# Substitutions in an antibody Fv against a DUF4926 domain-containing protein

The target, from a DUF4926 domain-containing protein of Bacteroidota: MEALRVHDPMGLTAPLPEYNLRRGEIGVIVDIGPENQYLVEFVGKNGIPYAMPTIHINNLMKVFLQADLL

The starting Fv: VH: EVQLVESGGGLVQPDGSLRLSCAVSGYSIRRGGVWNWIRQTPGKGLEWVASVSSLGYTYYNPSVKGRITISRDGSKNTFYLQMNSLRAEDTAVYYCAKRGLESGGLGGLVWGQGTLVTVSS VL: DIQLTQSPSSLSASVGDRVTITCRASKSLSSDSRNYLNWYQQKPGRAPKLLIYAASNLQSGVPSRFSGSGSGTHFTLTISSLQPEDFATYYCQQSLSPSYTFGQGTKVEIK

The predicted pose of the binder on its target:
Amino acid sequence: MEALRVHDPMGLTAPLPEYNLRRGEIGVIVDIGPENQYLVEFVGKNGIPYAMPTIHINNLMKVFLQADLL
Amino acid sequence: EVQLVESGGGLVQPDGSLRLSCAVSGYSIRRGGVWNWIRQTPGKGLEWVASVSSLGYTYYNPSVKGRITISRDGSKNTFYLQMNSLRAEDTAVYYCAKRGLESGGLGGLVWGQGTLVTVSS
Amino acid sequence: DIQLTQSPSSLSASVGDRVTITCRASKSLSSDSRNYLNWYQQKPGRAPKLLIYAASNLQSGVPSRFSGSGSGTHFTLTISSLQPEDFATYYCQQSLSPSYTFGQGTKVEIK
Repeated sequence: MEALRVHDPMGLTAPLPEYNLRRGEIGVIVDIGPENQYLVEFVGKNGIPYAMPTIHINNLMKVFLQADLL
Repeated sequence: EVQLVESGGGLVQPDGSLRLSCAVSGYSIRRGGVWNWIRQTPGKGLEWVASVSSLGYTYYNPSVKGRITISRDGSKNTFYLQMNSLRAEDTAVYYCAKRGLESGGLGGLVWGQGTLVTVSS
Repeated sequence: DIQLTQSPSSLSASVGDRVTITCRASKSLSSDSRNYLNWYQQKPGRAPKLLIYAASNLQSGVPSRFSGSGSGTHFTLTISSLQPEDFATYYCQQSLSPSYTFGQGTKVEIK
């Protein structure tokens, strides 16, 4: 919520059609930039990464995992 | 400031192997970022070769797939390019570079100084 | 792959000239009001140096005579008054895809 960190899982709150990413897609922060901007890596179900957009915090929602299993 | 220094270049015979190293200072490669190898030849200009993200996912240019492996060692803050079955077209200056939002904005790169790889008989 | 084509491939200019270089992309580099197009300067024997990121943002430490503009598939780099240290090769680069691609370069030479 407030202190986002590298490797936090994040959900998209709006689609990014150029990347074929829908609202609700989950990616992982791999870098943090100025002005609430985040580099987010999205990986397909086959384990192959397919998108790495820069996303403003207003279009991200922190995902909270009940079990901290990596 | 992030600094990147390449090493391991040199003269190698065709079908040989070579491992390049990129020593990183001023930023932990485990903390974040995307770590890249880019090469440059007079004929083909700048060509992206491979990347590895802080999560460990790897990305390869199709032109080098199967012959080239990117890897990292977080304890040494160093990432590598293993090149096998080298060909004349692999002759280039190899740069390591970081993609991240703290330097270079939306996917801009911070570059090392480069190391020359020459493949010749 | 996203192809980037620069124009011209080379040019000759005098100190004080206004120089414009274009970069055309095979698909739009714009997403969510952001342009995934960067510009680099490279002098012989040196690594590329970032000049402009996100099409129009000046990197820290870069002189204000450099500017960038454009969106979608068409982008420009402008040097408003060419200086002796600006004779170099200039590259555009897209970062929309994790598989980066670069333009072929534009060599700016002294006339």

Nothing here was measured experimentally; structures and binding effects alike were computational predictions. Binder residues carry the prefix H: (heavy chain) or L: (light chain), and target residues have none. Numbering is sequential along each chain.

The site ran across several strands and the adjoining loops to a helical patch at E18 and Y19. CDR-H2 covered H7, V28, V30, V43 and P49 and hydrogen-bonded to E41. CDR-H1 and CDR-H3 met at another acidic residue, D31, while the light chain reached E18, Y19, T54 and N59. Each mutant was made from, and compared with, the best design so far, called the incumbent.

## H:Y57D/H:T58G

The predicted outcome of H:Y57D/H:T58G for engagement of the target was essentially no change, and the incumbent stayed. H:Y57 had rested against E41, V43 and P49, and H:T58 had grazed P49. Neither replacement held a steady contact, and H:Y59 let go of E41 and M52. Meanwhile L:P98 settled against P49, Y50 and M52, which may have offset the losses.

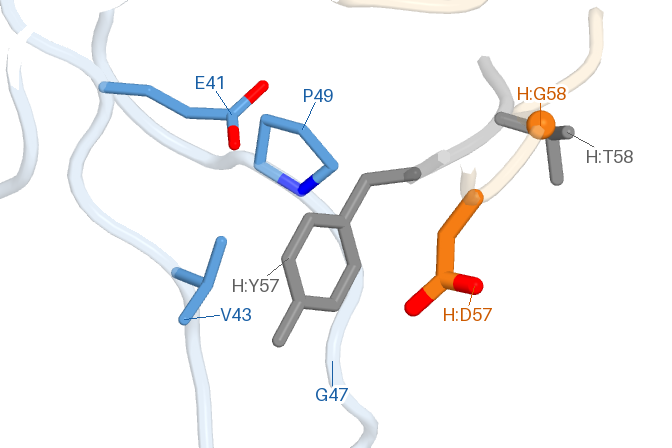
H:Y57D/H:T58G, with old side chains in gray, new ones in orange and target residues E41, V43, G47 and P49 in blue. Each close-up shows one of several predicted models, with close polar atoms joined by dashes; the discussion ignores those that don't recur across predictions.

## H:S53Q

H:S53Q was a regression from the incumbent in predicted binding and was dropped. Glutamine hydrogen-bonded to E41 as serine had, but its neighbours suffered: H:S54 lost H7, H:L55 lost V30 and H:Y57 lost E41. The longer side chain probably displaced CDR-H2, at a cost that new light-chain packing on P49 and P53 did not repay.

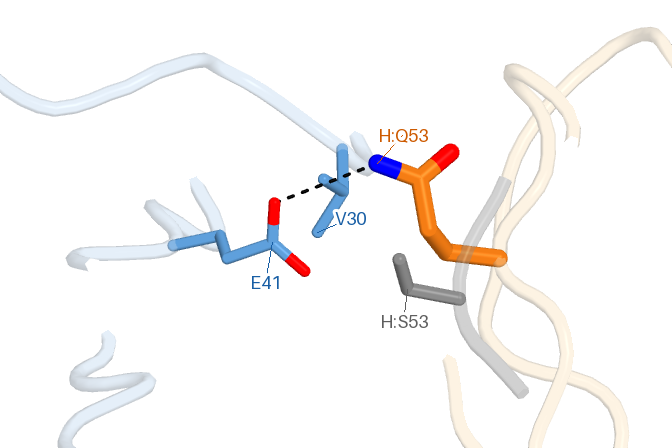
H:S53Q beside target residues V30 and E41.

## H:S53P/H:L55D

H:S53P/H:L55D was predicted to destabilize the complex severely and was discarded. H:S53 had bonded to E41, and H:L55 had covered H7, V28 and V30. The mutant could not be placed reliably on the target, so any explanation rests on chemistry. Proline has no hydroxyl to offer E41, and aspartate would bring a charge to a largely nonpolar patch; either could have been responsible.

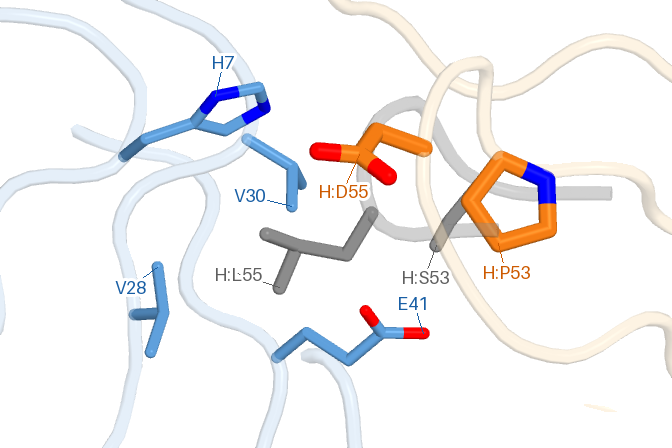
H:S53P/H:L55D laid onto the earlier design's pose, with target residues H7, V28, V30 and E41.

## H:G32T/H:G33D/L:S31D

With H:G32T/H:G33D/L:S31D introduced, predicted affinity fell sharply, and the incumbent remained. H:G32 had brushed V6 and V30, H:G33 had made a backbone-to-backbone hydrogen bond with V30, and L:S31 had bonded to E18. No dependable binding mode emerged. The new aspartates may have been repelled by D31 and E18, although the substitutions' effects could not be separated.

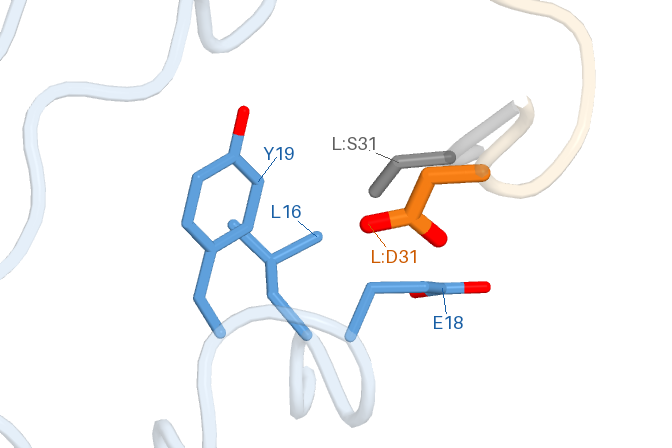
L:S31D superimposed on the earlier design's pose, near target residues L16, E18 and Y19.

## H:L101V

The computed outcome of H:L101V for target engagement was a loss, so leucine stayed. In CDR-H3, H:L101 had lain across I32, G33, Q37, Y38, L39 and T54, with its backbone bonded to D31. Valine packed against D31, I32, G33 and L39 but gave up that bond and the remaining contacts. Its short, beta-branched side chain may have fitted this surface less well.

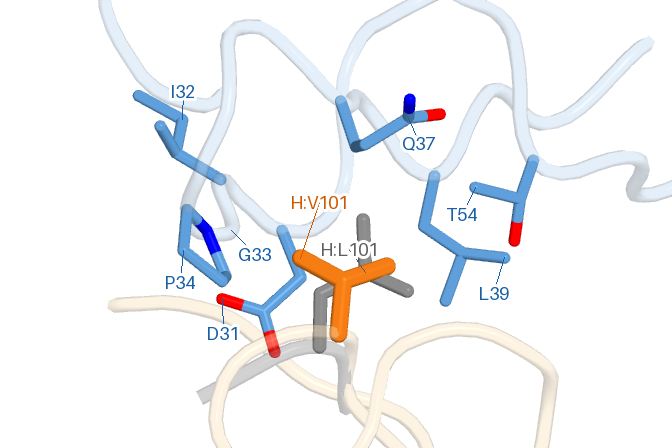
H:L101V among target residues D31, I32, G33, Q37, L39 and T54.

## H:R99P/L:D32N/L:Y100L

H:R99P/L:D32N/L:Y100L marked a large regression in modelled binding and was set aside. H:R99 had leaned on L39 and bonded to the M52 backbone, L:D32 had bonded to N59, and L:Y100 had made no lasting contact. The mutant's placement was uncertain. Proline was a plausible cause, since it removes arginine's reach and constrains the backbone, but it was not tested alone.

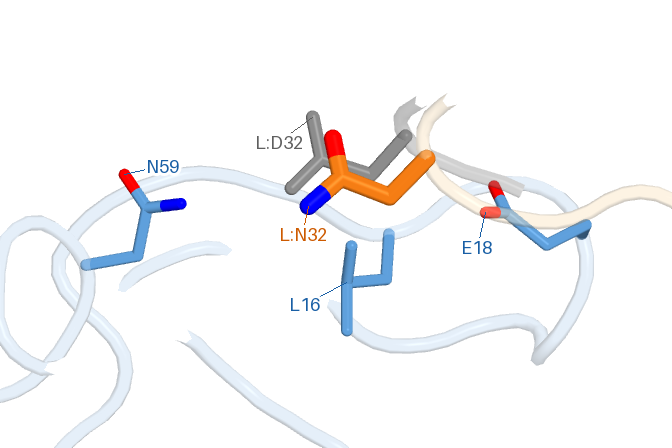
L:D32N with target residues L16, E18 and N59.

## H:R31S/H:L101M

H:R31S/H:L101M was predicted to stabilize the complex, and this mutant became the incumbent. H:S31 only skimmed V6, as the arginine had. H:M101 packed against D31, I32, G33 and L39 without leucine's backbone bond, and L:P98 gained contact with Y50.

Methionine touched the same residues as the unsuccessful valine, so those contacts did not explain the gain. Its flexible, unbranched chain may have fitted better, or removing the arginine may have helped.

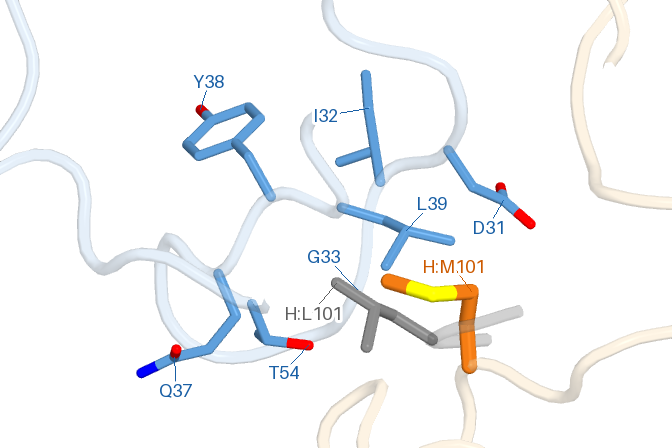
H:L101M against target residues D31, I32, G33, Q37, Y38, L39 and T54.

## H:G33E/H:K98S/L:R34T

With H:G33E/H:K98S/L:R34T in place, computed affinity dropped steeply, and none of the substitutions was kept. The incumbent had linked H:G33 to V30, H:K98 to D31 through a salt bridge, and L:R34 to the T54 backbone. The mutant had no well-defined bound position. Removing a positive partner of D31 while adding a negative charge nearby was a likely, though unproven, cause.

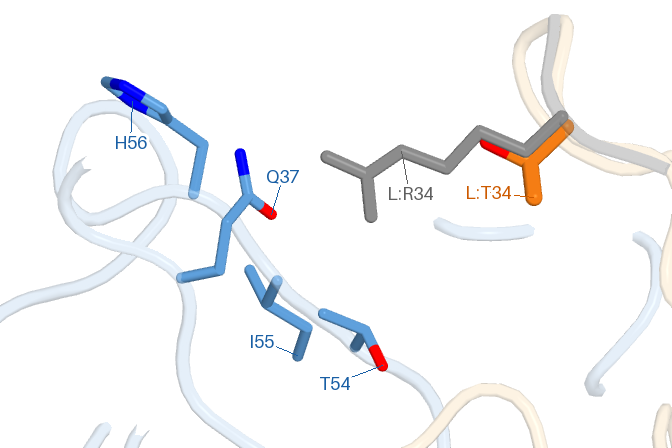
L:R34T overlaid on the earlier design's pose, with target residues Q37, T54, I55 and H56.

## L:Y36F

The predicted outcome of L:Y36F for engagement was an improvement, and it was carried forward. This CDR-L1 tyrosine had bonded to the T54 backbone in the starting design, but in the incumbent it merely grazed Y19, P53 and T54. Phenylalanine made no steady contact, and L:P98 lost Y50 and A51, so the contacts offered no explanation. Possibly it helped to remove a hydroxyl that was partly shielded from water without a good partner.

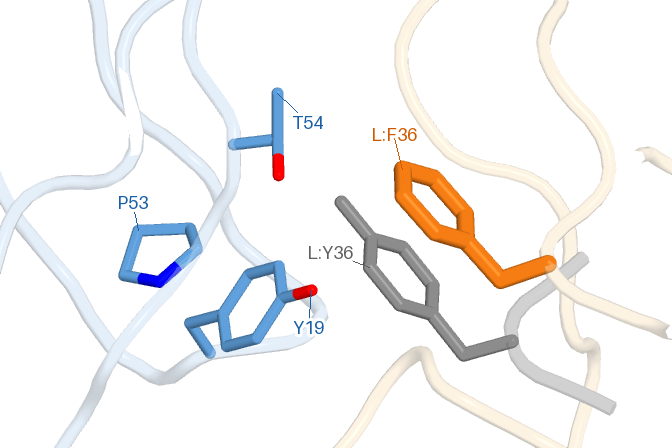
L:Y36F near target residues Y19, P53 and T54.

## H:G32L/H:Y59R

H:G32L/H:Y59R was a major regression from the incumbent in predicted binding and was dropped. H:G32 had been in slight contact with V6 and V30, whereas H:Y59 had bonded to E41 and laid its ring on P49 and M52. No trustworthy arrangement was found for the mutant. Arginine might have paired with E41 yet replaced the ring poorly, or leucine might have distorted CDR-H1.

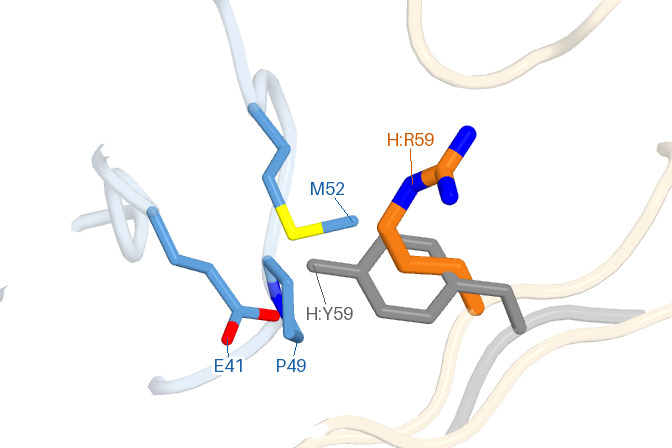
H:Y59R with target residues E41, P49 and M52.

## H:K98P

H:K98P strongly destabilized the modelled complex, so lysine was retained. The salt bridge to D31 vanished, and proline offered no stable contact in its place. H:Y27 and H:M101 also lost D31, and H:R99 lost a hydrogen bond to T54. The damage probably reflected both the missing charge and an altered CDR-H3 backbone.

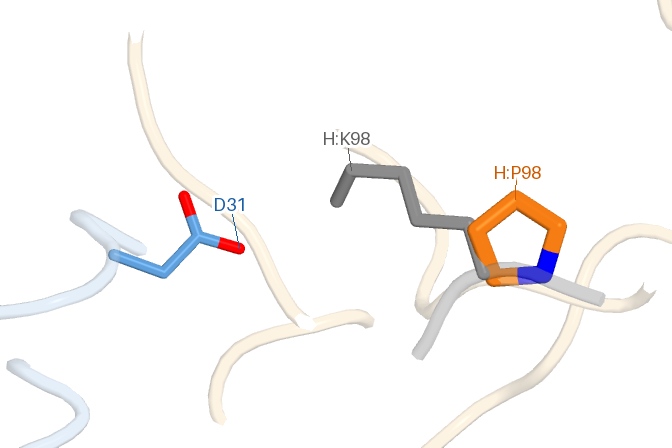
H:K98P beside target residue D31.

## H:E102L/L:R34L/L:L96F

With H:E102L/L:R34L/L:L96F introduced, predicted affinity rose, giving a new incumbent. Where H:E102 had only brushed P34, leucine packed against G33, and H:L106 gained P34 and Q37. L:F96 kept the packing and backbone bond to Y19 and extended onto E18. L:L34 gave up arginine's bond to T54 and just grazed Q37; the bonds from H:Y27 to D31 and H:R99 to T54 also went.

Added packing apparently outweighed the lost hydrogen bonds. Removing a glutamate that had started out near the like-charged D31 may also have helped, but no substitution could be credited individually.

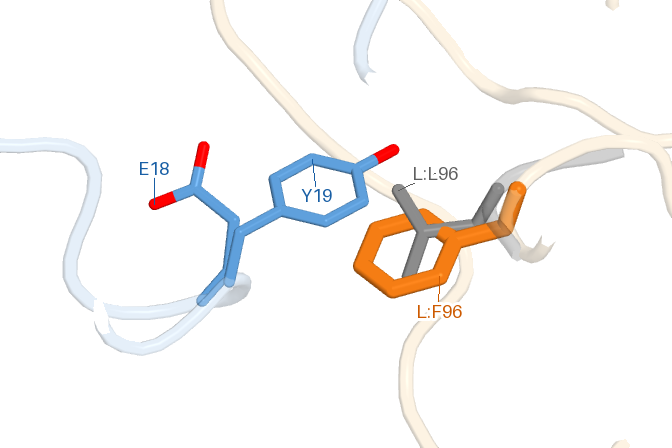
L:L96F against target residues E18 and Y19.

## H:S54T

The expected outcome of H:S54T for target engagement was about no change, and serine stayed. Serine had hydrogen-bonded to H7, whereas threonine, with its extra methyl group, packed against V30. The exchange of a polar contact for a nonpolar one seemed roughly even.

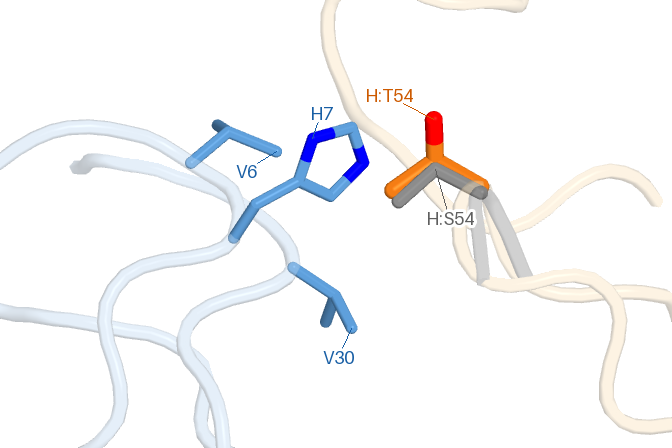
H:S54T among target residues V6, H7 and V30.

## H:M101Y/L:F96L

H:M101Y/L:F96L fell far behind the incumbent in computed binding and was discarded. Tyrosine kept I32 and G33 but exchanged methionine's D31 and L39 for P34. H:L106 lost P34, and L:P98 lost M52. L:L96 still held Y19 but no longer reached E18. The bulky tyrosine may have been unable to sit where methionine had, though the light-chain reversion could have shared the blame.

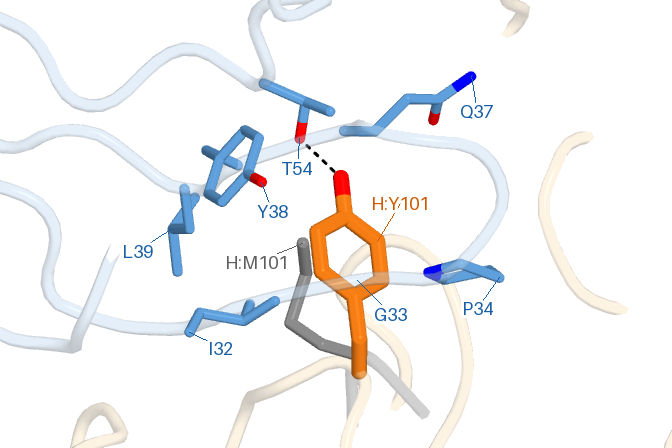
H:M101Y with target residues I32, G33, P34, Q37, Y38, L39 and T54.

## H:L102G/L:D32Y/L:F96L

H:L102G/L:D32Y/L:F96L was computed to destabilize the complex and was not adopted. L:D32 had been only loosely near E18, H56 and N59, whereas tyrosine packed against L16, I55 and N59 and bonded to N59. H:Y57 also picked up G47. However, H:G102 lost leucine's packing on G33, and L:L96 lost E18. Those losses may have outweighed the tyrosine's contacts, whose own value remained unknown.

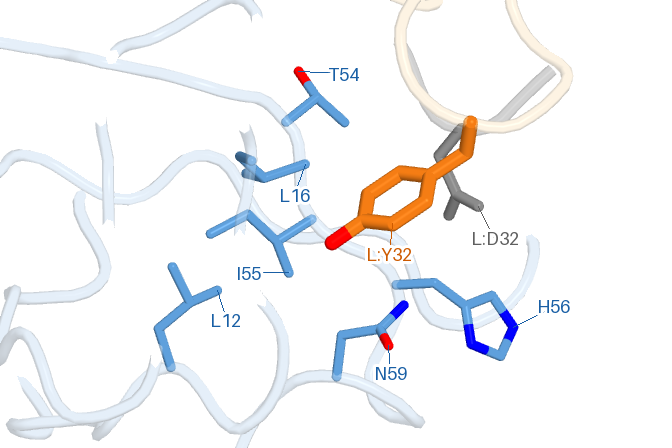
L:D32Y among target residues L16, I55, H56 and N59.

## H:Y59K

With H:Y59K introduced, predicted affinity plunged, and tyrosine stayed. The mutant could not be positioned with confidence. Lysine could in principle pair with E41, but it lacks the flat ring that had covered P49 and M52. Made alone, this substitution suggested that a complementary charge was no replacement for tyrosine's shape and hydroxyl.

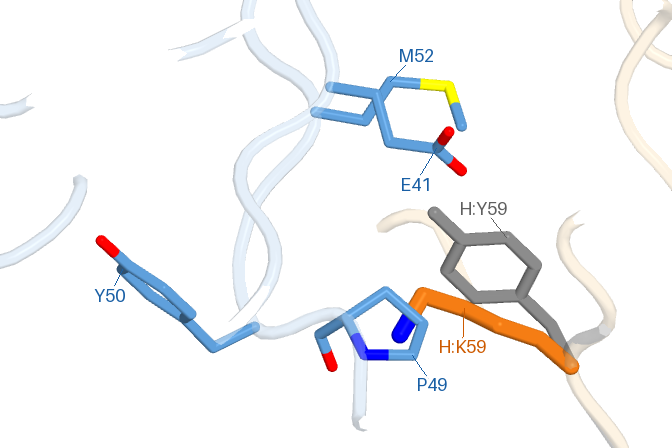
H:Y59K placed on the earlier design's pose, with target residues E41, P49, Y50 and M52.

## H:Y59S/L:S30L/L:F96I

The modelled outcome of H:Y59S/L:S30L/L:F96I for engagement was a loss, leaving the incumbent in place. H:S59 lost E41 and M52 and scarcely reached P49. L:L30 gave up serine's faint contact with E18, and L:I96 kept Y19 but not E18. Elsewhere H:Y57 gained G47 and H:L106 lost P34. Removing the aromatic rings was a plausible cause, though their shares could not be separated.

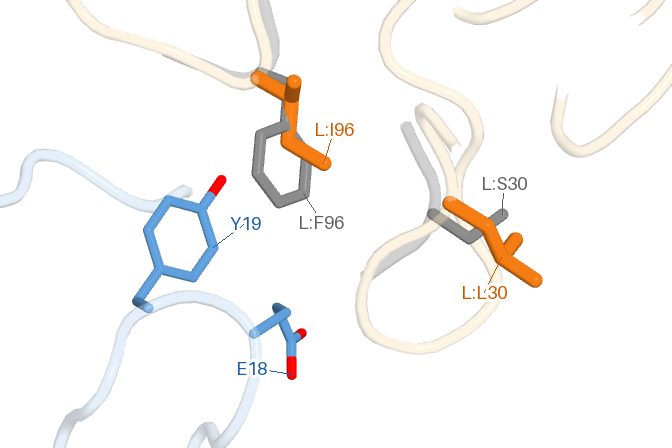
L:S30L/L:F96I near target residues E18 and Y19.

## H:G33I

H:G33I was a severe regression in predicted binding, and glycine was retained. The backbone bond to V30 survived, and isoleucine packed against D31. H:M101 even gained a backbone bond to D31 and contact with Q37 and Y38. Yet H:K98 lost its salt bridge to D31, and L:P98 left M52. The new side chain probably crowded the carboxylate and separated it from its charged partner.

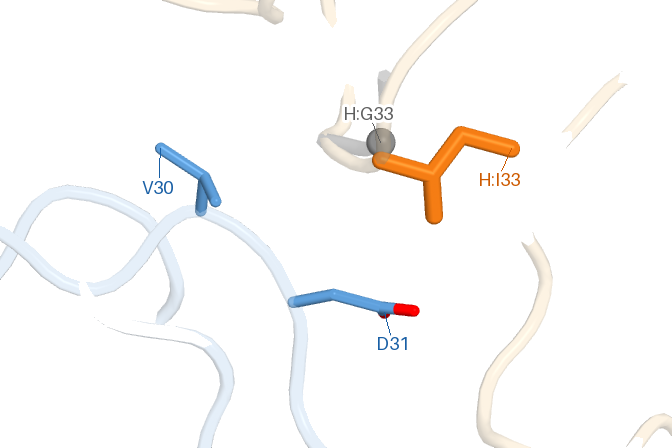
H:G33I beside target residues V30 and D31.

## The final design

The best design overall was the incumbent established by H:E102L/L:R34L/L:L96F: VH: EVQLVESGGGLVQPDGSLRLSCAVSGYSIRSGGVWNWIRQTPGKGLEWVASVSSLGYTYYNPSVKGRITISRDGSKNTFYLQMNSLRAEDTAVYYCAKRGMLSGGLGGLVWGQGTLVTVSS VL: DIQLTQSPSSLSASVGDRVTITCRASKSLSSDSLNFLNWYQQKPGRAPKLLIYAASNLQSGVPSRFSGSGSGTHFTLTISSLQPEDFATYYCQQSFSPSYTFGQGTKVEIK

It carried H:R31S/H:L101M/H:E102L/L:R34L/L:Y36F/L:L96F and was predicted to bind far better than the starting Fv. Its interface was modelled with confidence, and in it L:F36 rested against T54.

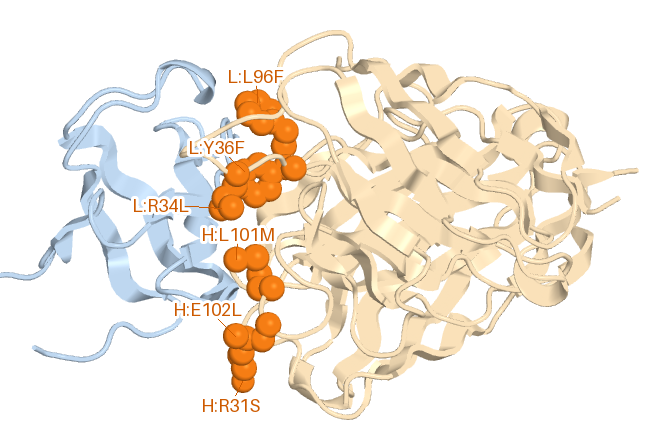
The whole final complex, with the target pale blue, the binder pale orange and side chains that differ from the start as orange spheres.

## What this target wants from a binder

The predictions favored keeping specific partners for the target's acidic residues. At D31, that meant lysine at H:98, with glycine at H:33 leaving room while its backbone bonded to V30. At E41, it meant a small serine at H:53 and tyrosine at H:59, whose ring also covered P49 and M52.

Around these, they favored nonpolar side chains: leucine at H:55 over V28 and V30, methionine at H:101 and leucine at H:102 along the strand around G33, and phenylalanine at L:96 against E18 and Y19. Those preferences came from combined substitutions and were less certain than the preference for phenylalanine over tyrosine at L:36. H:S54T and H:Y57D/H:T58G were tolerated without benefit.

The predictions disfavored bulk at H:33, glutamine at H:53, lysine at H:59, proline at H:98 and valine at H:101. Mutants with other prolines in the contacting loops, tyrosine at H:101, or new acidic residues near D31, E18 or the V28 and V30 patch also fared badly, always alongside other changes. Extra contacts did not improve predicted binding when they came at the expense of the salt bridge to D31 or the close fit of CDR-H2.